Mutating a nanobody against the biofilm growth-associated repressor

Target, the bacterial biofilm growth-associated repressor: MTRPSSVRKARTQVLKAMAHPSRLLILETLAEGERCVCDLQKLVGSDLSTVSKHLSLMRRAGLLEDRRQGLQVFYRLRVPCVMSFFACVDAVRDEGPPVQLVVSRRRA

Starting nanobody, numbered sequentially along the chain: EVQLVESGGGVVQPGGSLRLSCAASGFNFVITSTYWYRQAAGIERELIARIFSSGYRDYVDSVKGRFTISRDNSENTMYLQMNSLRAEDTGLYYCAALVFNPDRNELIKYWGQGTLVTVSS

A model of the two together, with the target as the first chain:
């Protein structure tokens, strides 16, 4: 049985990994399919060490996975459902439509 | 069901302008990234513009400065404003959307049927 505080800590680590404008842009881009680090560097407009730190942080948190092909490293999004989370974040700011329940037909 | 319906194509002279529309239904448009693709005769379909739900926009070099992608979330509609049109812009224009399917826990790309743009004198 997982302790409630352990669950809250795990959630916190994932949320912290998303909490950066460049990392959010990377997540939206990787929803389209995997990308090499070079493409992600061009997207973000930062130096390689900065982009690599972003990618490593998100991979360690479980949001991304990588694979090596020759001299290139590719990243892909592990959890497509994160895109629905952004809708919830936007609804907090009252700038988007209300968040819809994802799956449920249960009624009282 | 997911539906994307393009409109606004037609015949225009070089240097002219057209505005394409893509009416969307059957999914949550506001949270969905959407795209314009173009297919010229004998060429594979190419991405020319994209707009993320966050508002981030990106274009292929050949249309930068001439084409503008935009969205109206209240009308569930995406647009492509095409200015300074050239003969090489002639082709079939498709909208596409990358839709999250909660039942399969995956993102699925959907396509419209296309609208024809002809740039000729």
């Amino acid at each position: 049985m997982t302790r409630p505080s352990s669950v809250r800590k795990a959630r916190t680590q994932v949320l912290k990994a998303m909490a950066h404008p460049s990392r959010l842009l990377i997540l939206e881009t990787l929803a389209e399919g995997e990308r090499c680090v070079c493409d992600l560097q061009k997207l973000v407009g930062s130096d390689l060490s900065t982009v690599s730190k972003h990618l490593s942080l998100m991979r360690r948190a479980g949001l991304l996975e990588d694979r090596r092909q020759g001299l290139q490293v590719f990243y892909r999004l592990r959890v497509p459902c994160v895109m629905s989370f952004f809708a919830c974040v936007d609804a907090v700011r009252d700038e988007g439509p209300p968040v819809q329940l994802v799956v449920s037909r249960r009624r009282a | 069901e997911v539906q994307l319906v393009e409109s606004g194509g037609g015949v225009v002279q070089p240097g002219g302008s057209l505005r394409l529309s893509c009416a969307a239904s059957g999914f949550n448009f506001v949270i969905t990234s959407t795209y314009w693709y173009r297919q010229a005769a004998g060429i594979e379909r190419e991405l020319i513009a994209r707009i993320f739900s966050s508002g981030y926009r990106d274009y292929v070099d050949s249309v930068k400065g001439r084409f503008t992608i935009s969205r109206d979330n209240s009308e569930n509609t995406m647009y492509l404003q095409m200015n300074s049109l050239r003969a090489e812009d002639t082709g079939l224009y498709y909208c596409a959307a990358l839709v999250f399917n909660p039942d399969r826990n995956e993102l699925i790309k959907y396509w419209g049927q296309g609208t024809l743009v002809t740039v000729s004198s």

Every structure and effect on binding here was computed by a predictive model, not measured.

1. V30I, in CDR1, was predicted to make no real difference. Neither valine nor the slightly larger isoleucine held a steady contact with the target, so the extra carbon apparently had nothing to act on. The starting design remained the template.

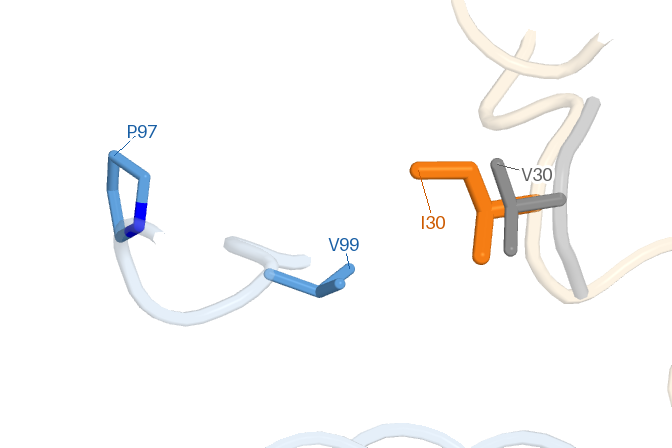
V30I with target Pro97 and Val99, showing the old side chain in gray, the new one in orange and target residues in blue. The close-ups each come from a single predicted structure, whose polar contacts are dashed; the text counts only contacts that most of the models share.

2. D58S in CDR2 and F100Y in CDR3 together came out ahead in the prediction. Binder position 58 had no lasting target contact as either residue. Phe100 had rested against target Pro80 and Cys81, and tyrosine kept both while also reaching target Ser84. A ring tipped with a hydroxyl plausibly suits a nonpolar patch with a serine at its edge, although the gain cannot be assigned to either mutation alone. Both entered the template.

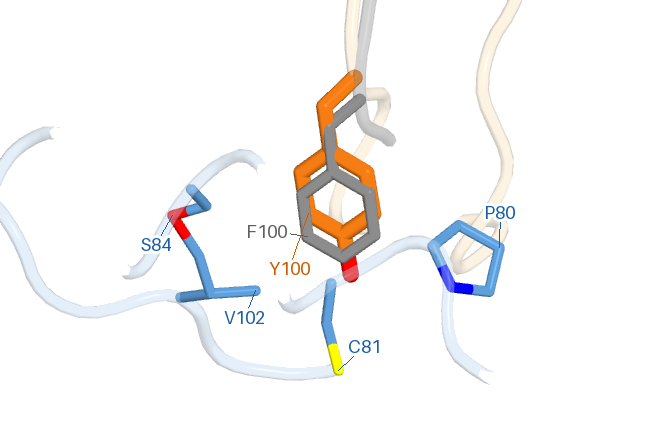
F100Y with target Pro80, Cys81, Ser84 and Val102.

3. F52K, in CDR2, was computed to be strongly unfavorable and was discarded. Phe52 had lain across Leu25, Glu28, Thr29 and Glu32 on a target helix, whereas the lysine variant could not be placed reliably. Two glutamates might seem to invite a positive charge, but their carbon stems, together with the leucine and threonine, probably form a surface better suited to a hydrophobic partner.

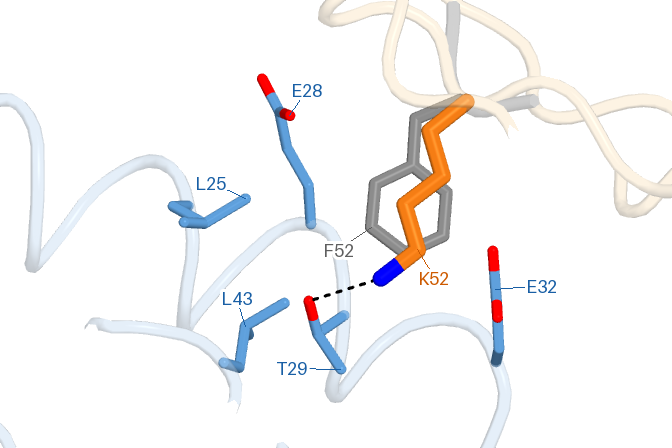
F52K with target Leu25, Glu28, Thr29, Glu32 and Leu43.

4. P102S, in CDR3, was predicted to be harmless but no improvement, so the template stood. Replacing proline can loosen a loop, but neither residue engaged the target steadily, and any change in flexibility seemed to matter little.

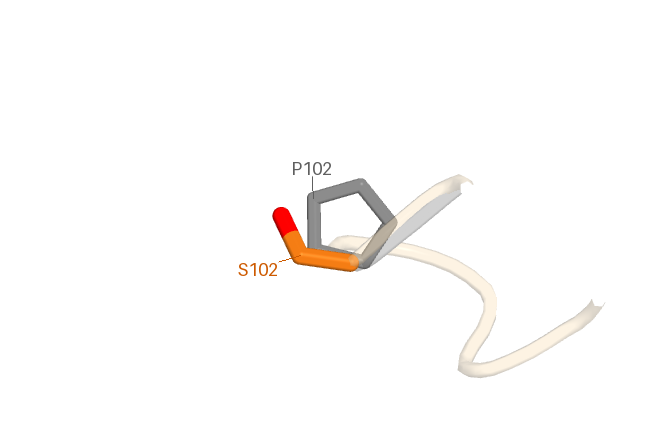
P102S, with the old binder laid onto the new pose and no target residue near enough to draw.

5. For F52R with Y100V, the predicted effect was negative. Arg52 leaned on target Glu28, hydrogen-bonded to Thr29 and formed a salt bridge with Glu32, while Val100 only grazed the patch that tyrosine had covered. The nanobody shifted, bringing its Asn105 against target Val79 and into a hydrogen bond with the Cys81 backbone. However, binder Ser54 lost its backbone hydrogen bond to target Glu28, and binder Tyr56 left target Leu25 and Leu43. The new polar contacts apparently did not repay the lost packing, and neither mutation was kept.

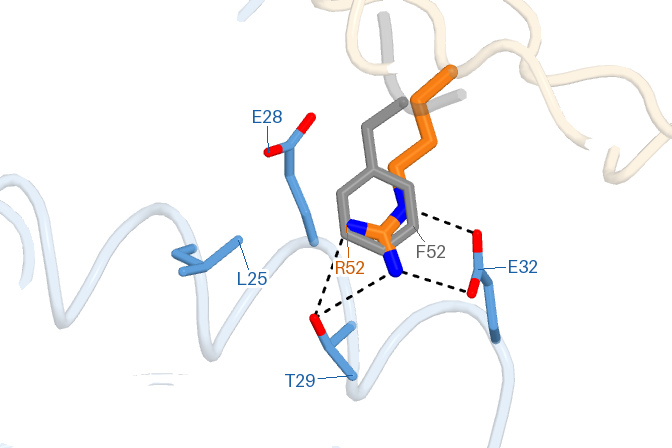
F52R with target Leu25, Glu28, Thr29 and Glu32.

6. F52L with Y100F came out far behind in the prediction and was dropped. The pair removed the ring lying on the target's Leu25 to Glu32 stretch and the hydroxyl from the ring beside target Pro80, Cys81 and Ser84. No dependable binding pose emerged, so contacts cannot show why two fairly conservative mutations cost so much.

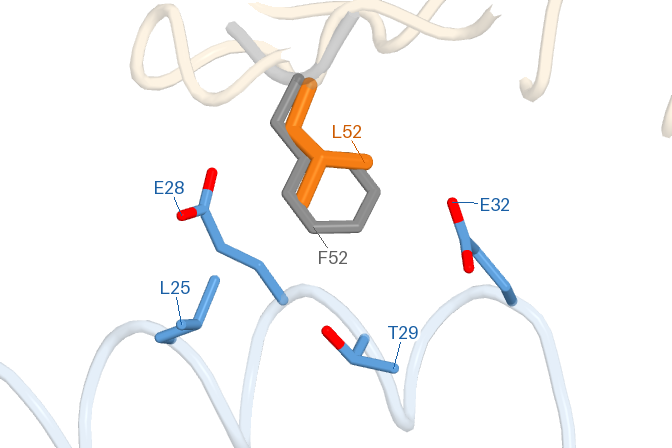
F52L with target Leu25, Glu28, Thr29 and Glu32.

7. I31S in CDR1, paired with F52L, was computed to be roughly neutral, leaving the template unchanged. Binder Ile31 had touched target Ser84 and Ala87, and serine retained only Ala87. Leu52 kept only target Glu28 from the ring's former partners. Leucine was thus tolerable here, unlike in round 6, perhaps because Tyr100 was still present or because shrinking binder residue 31 offset a loss.

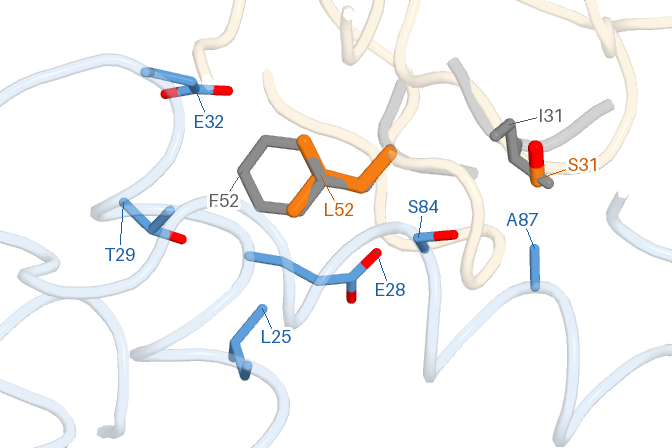
F52L and I31S with target Leu25, Glu28, Thr29, Glu32, Ser84 and Ala87.

8. I31G alone was predicted to be helpful and joined the template. Isoleucine's packing against target Ser84 and Ala87 gave way to a glancing approach to Met83 and Ala87. Reduced contact does not itself explain a gain. Possibly the branched side chain had crowded this target helix, or glycine let CDR1 adopt a more comfortable backbone shape.

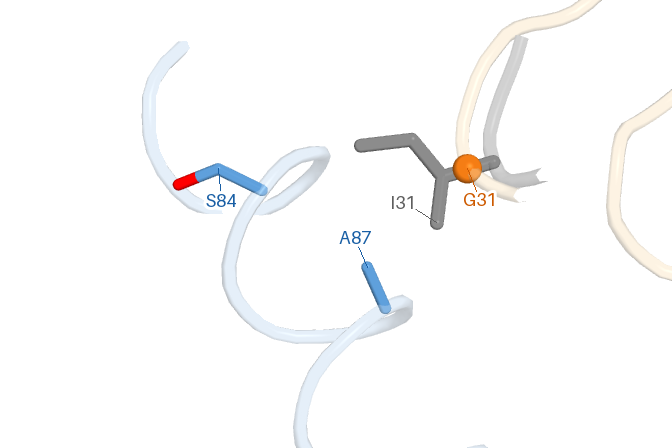
I31G with target Ser84 and Ala87.

9. S53D in CDR2 with L98P in CDR3 had a strongly negative predicted effect and was rejected. Ser53 had only brushed target Glu28, while Leu98 had sat against target Ala31 and Glu32. The variant had no trustworthy pose. Aspartate may have been repelled by the nearby Glu28, and proline may have distorted the base of CDR3 while removing leucine's packing. Either could have been enough.

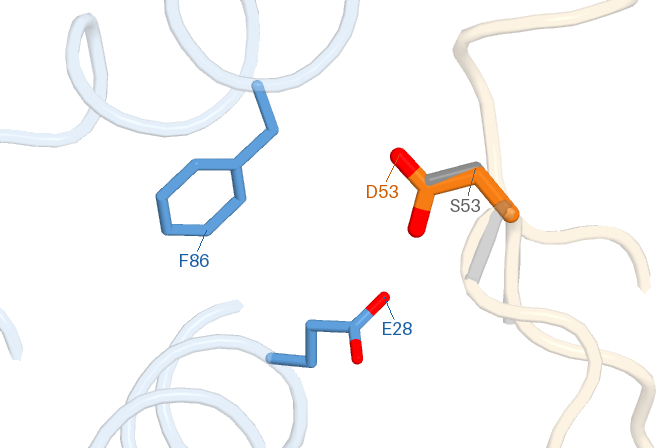
S53D with target Glu28 and Phe86, the variant laid onto the earlier design's pose.

10. R50F in CDR2 and L107F in CDR3 were predicted to be very harmful together, and the template stayed. Arg50 had packed against target Glu32 and formed a salt bridge with it, despite lying near the like charge of target Arg35. Leu107 had contacted target Ala31, Pro80 and Met83. With both phenylalanines, the nanobody's placement became uncertain. Losing the salt bridge and crowding position 107 are both plausible causes, which this round could not separate.

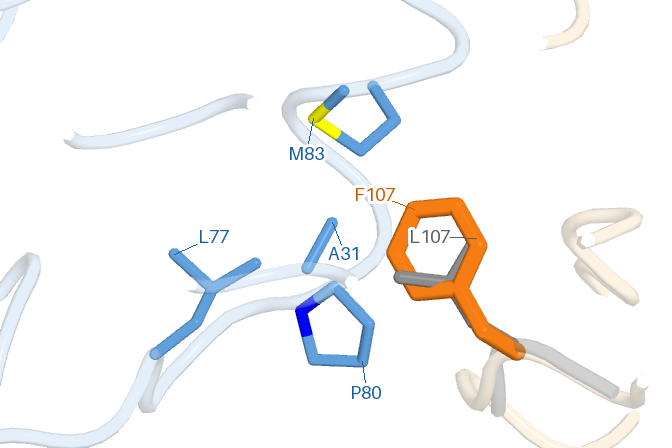
L107F with target Ala31, Leu77, Pro80 and Met83, the variant superposed on the earlier design's pose.

11. V30I, now next to Gly31, came out level in the prediction and was not adopted. This time isoleucine reached target Gly96 and Pro97, whereas valine had no steady partner. That added contact apparently contributed little.

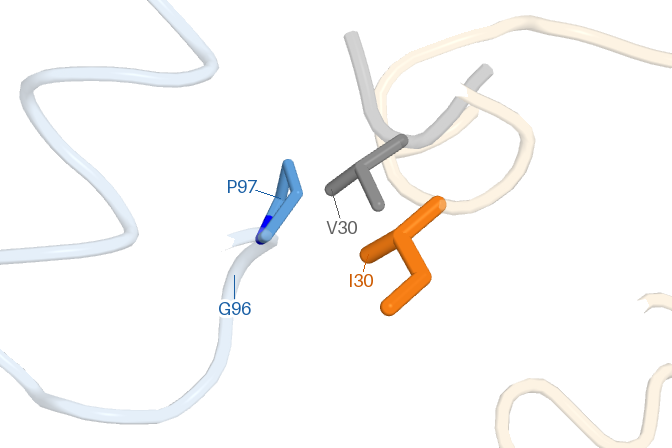
V30I with target Gly96 and Pro97.

12. T32A in CDR1 with L107N was computed to be favorable, and both were carried forward. Binder residue 32 had no stable target contact before or after. Asn107 merely skimmed target Ala31, Pro80 and Met83, where leucine had packed. The pose shifted, and binder Arg50 stopped packing against target Glu32 but kept the salt bridge. These contacts offer no clear reason for the gain, though smaller side chains may have let the loops settle differently.

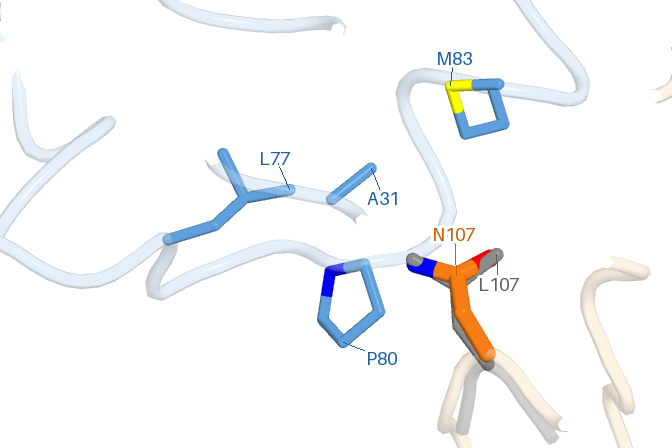
L107N with target Ala31, Leu77, Pro80 and Met83.

13. S33T in CDR1 with F52V fell far behind in the prediction and was set aside. Ser33 had lightly touched target Met83, and threonine added only a faint contact with target Glu32. Val52 held on to target Glu28 but lost Leu25, Thr29 and Glu32. The nanobody moved, and its Ser53 gained a hydrogen bond to target Glu28. Short, branched valine probably covered too little of the helix, but Leu52 had lost the same partners in round 7 without a net penalty, so Thr33 or the shift may also have mattered.

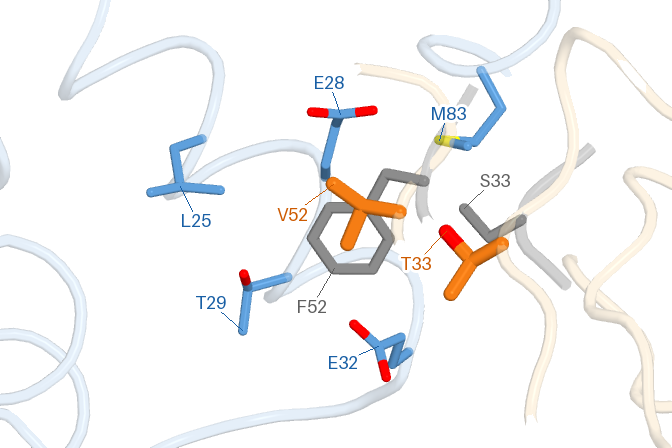
F52V and S33T with target Leu25, Glu28, Thr29, Glu32 and Met83.

14. The predicted effect of G31S with L98F was strongly negative, and neither was retained. Binder Ser31 made firmer contact with target Ala87 than glycine had, while Phe98 stayed on target Glu32 but lost leucine's contact with target Ala31. The rigid ring may have fitted poorly where leucine sat, and serine may have undone some of glycine's benefit.

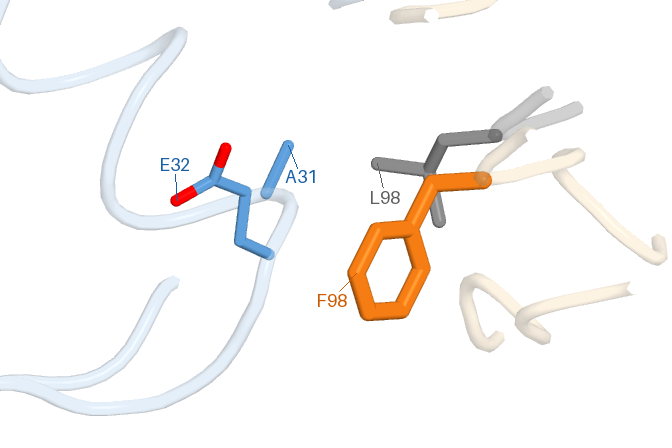
L98F with target Ala31 and Glu32.

15. S33R with L98E was computed to be highly unfavorable, so the template held. Ser33 had been just within reach of target Met83, and Leu98 had rested on target Ala31 and Glu32. No reliable complex was obtained for the variant. Glutamate would replace a hydrophobic contact with a negative charge beside target Glu32, and arginine may have been too large for serine's place.

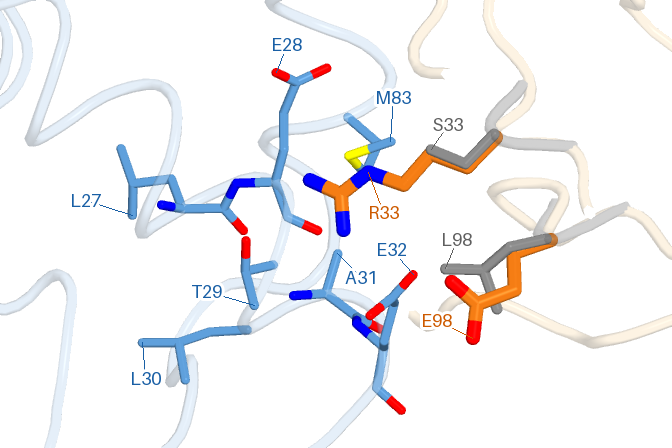
L98E and S33R with target Leu27 through Glu32 and Met83, the variant laid onto the earlier design's pose.

16. S53N with Y100D was predicted to be severely harmful and was not kept. Ser53 had grazed target Glu28 and Asp90, and Tyr100 had covered target Pro80 and Cys81. The variant could not be positioned with confidence. A short, charged aspartate is probably a poor substitute for a ring on that nonpolar patch, although asparagine may share the blame.

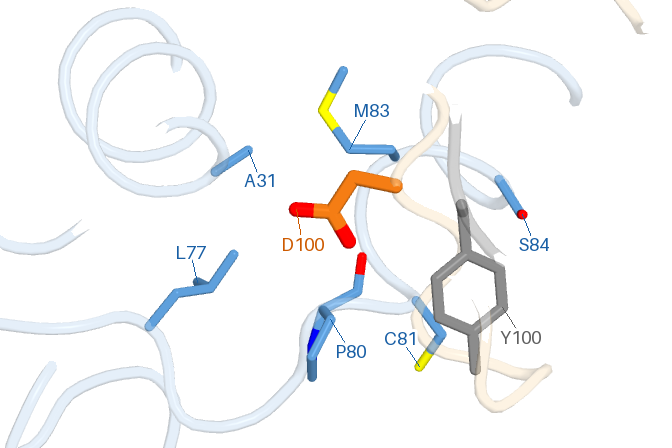
Y100D with target Ala31, Leu77, Pro80, Cys81, Met83 and Ser84, the variant superposed on the earlier design's pose.

The best design overall was the template from round 12, carrying I31G, T32A, D58S, F100Y and L107N. It came out far ahead of the start in the prediction, with moderate confidence in its modelled interface.

Final nanobody: EVQLVESGGGVVQPGGSLRLSCAASGFNFVGASTYWYRQAAGIERELIARIFSSGYRSYVDSVKGRFTISRDNSENTMYLQMNSLRAEDTGLYYCAALVYNPDRNENIKYWGQGTLVTVSS

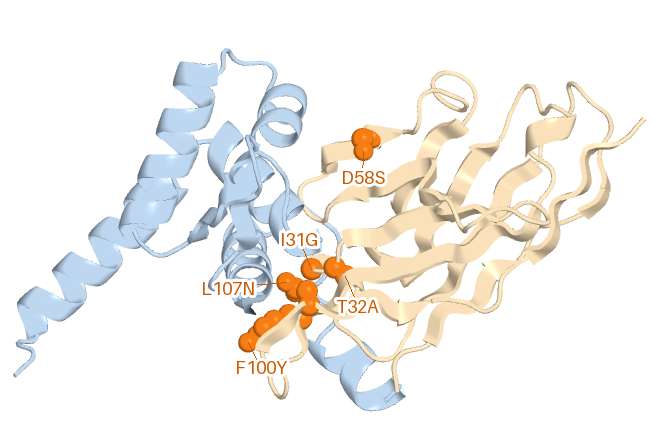
The whole final complex, with the target in pale blue, the binder in pale orange and side chains that differ from the start as orange spheres.

Against this target, the predictions favor a binder that covers two patches. On the target helix from Leu25 to Glu32, they favor hydrophobic packing: binder Phe52 across the helix face, Tyr56 against target Leu25 and Leu43, and Leu98 against target Ala31 and Glu32. Polar partners complete that patch, with binder Ser54 hydrogen-bonding to target Glu28, and binder Tyr35 and Arg50 offering target Glu32 a hydrogen bond and a salt bridge. Tyr35, Ser54 and Tyr56 were never mutated, so their roles rest on modelled contacts alone. On the second patch, target Pro80 and Cys81, the predictions favor an aromatic ring at binder position 100, probably tyrosine.

Elsewhere, lighter contact was favored: glycine at binder position 31 and, at least alongside Ala32, asparagine at 107. The clearest thing to avoid is lysine at binder position 52. On the weaker evidence of paired mutations, the predictions also argue against arginine or valine at 52, valine or aspartate at 100, proline, phenylalanine or glutamate at 98, and phenylalanines at both 50 and 107.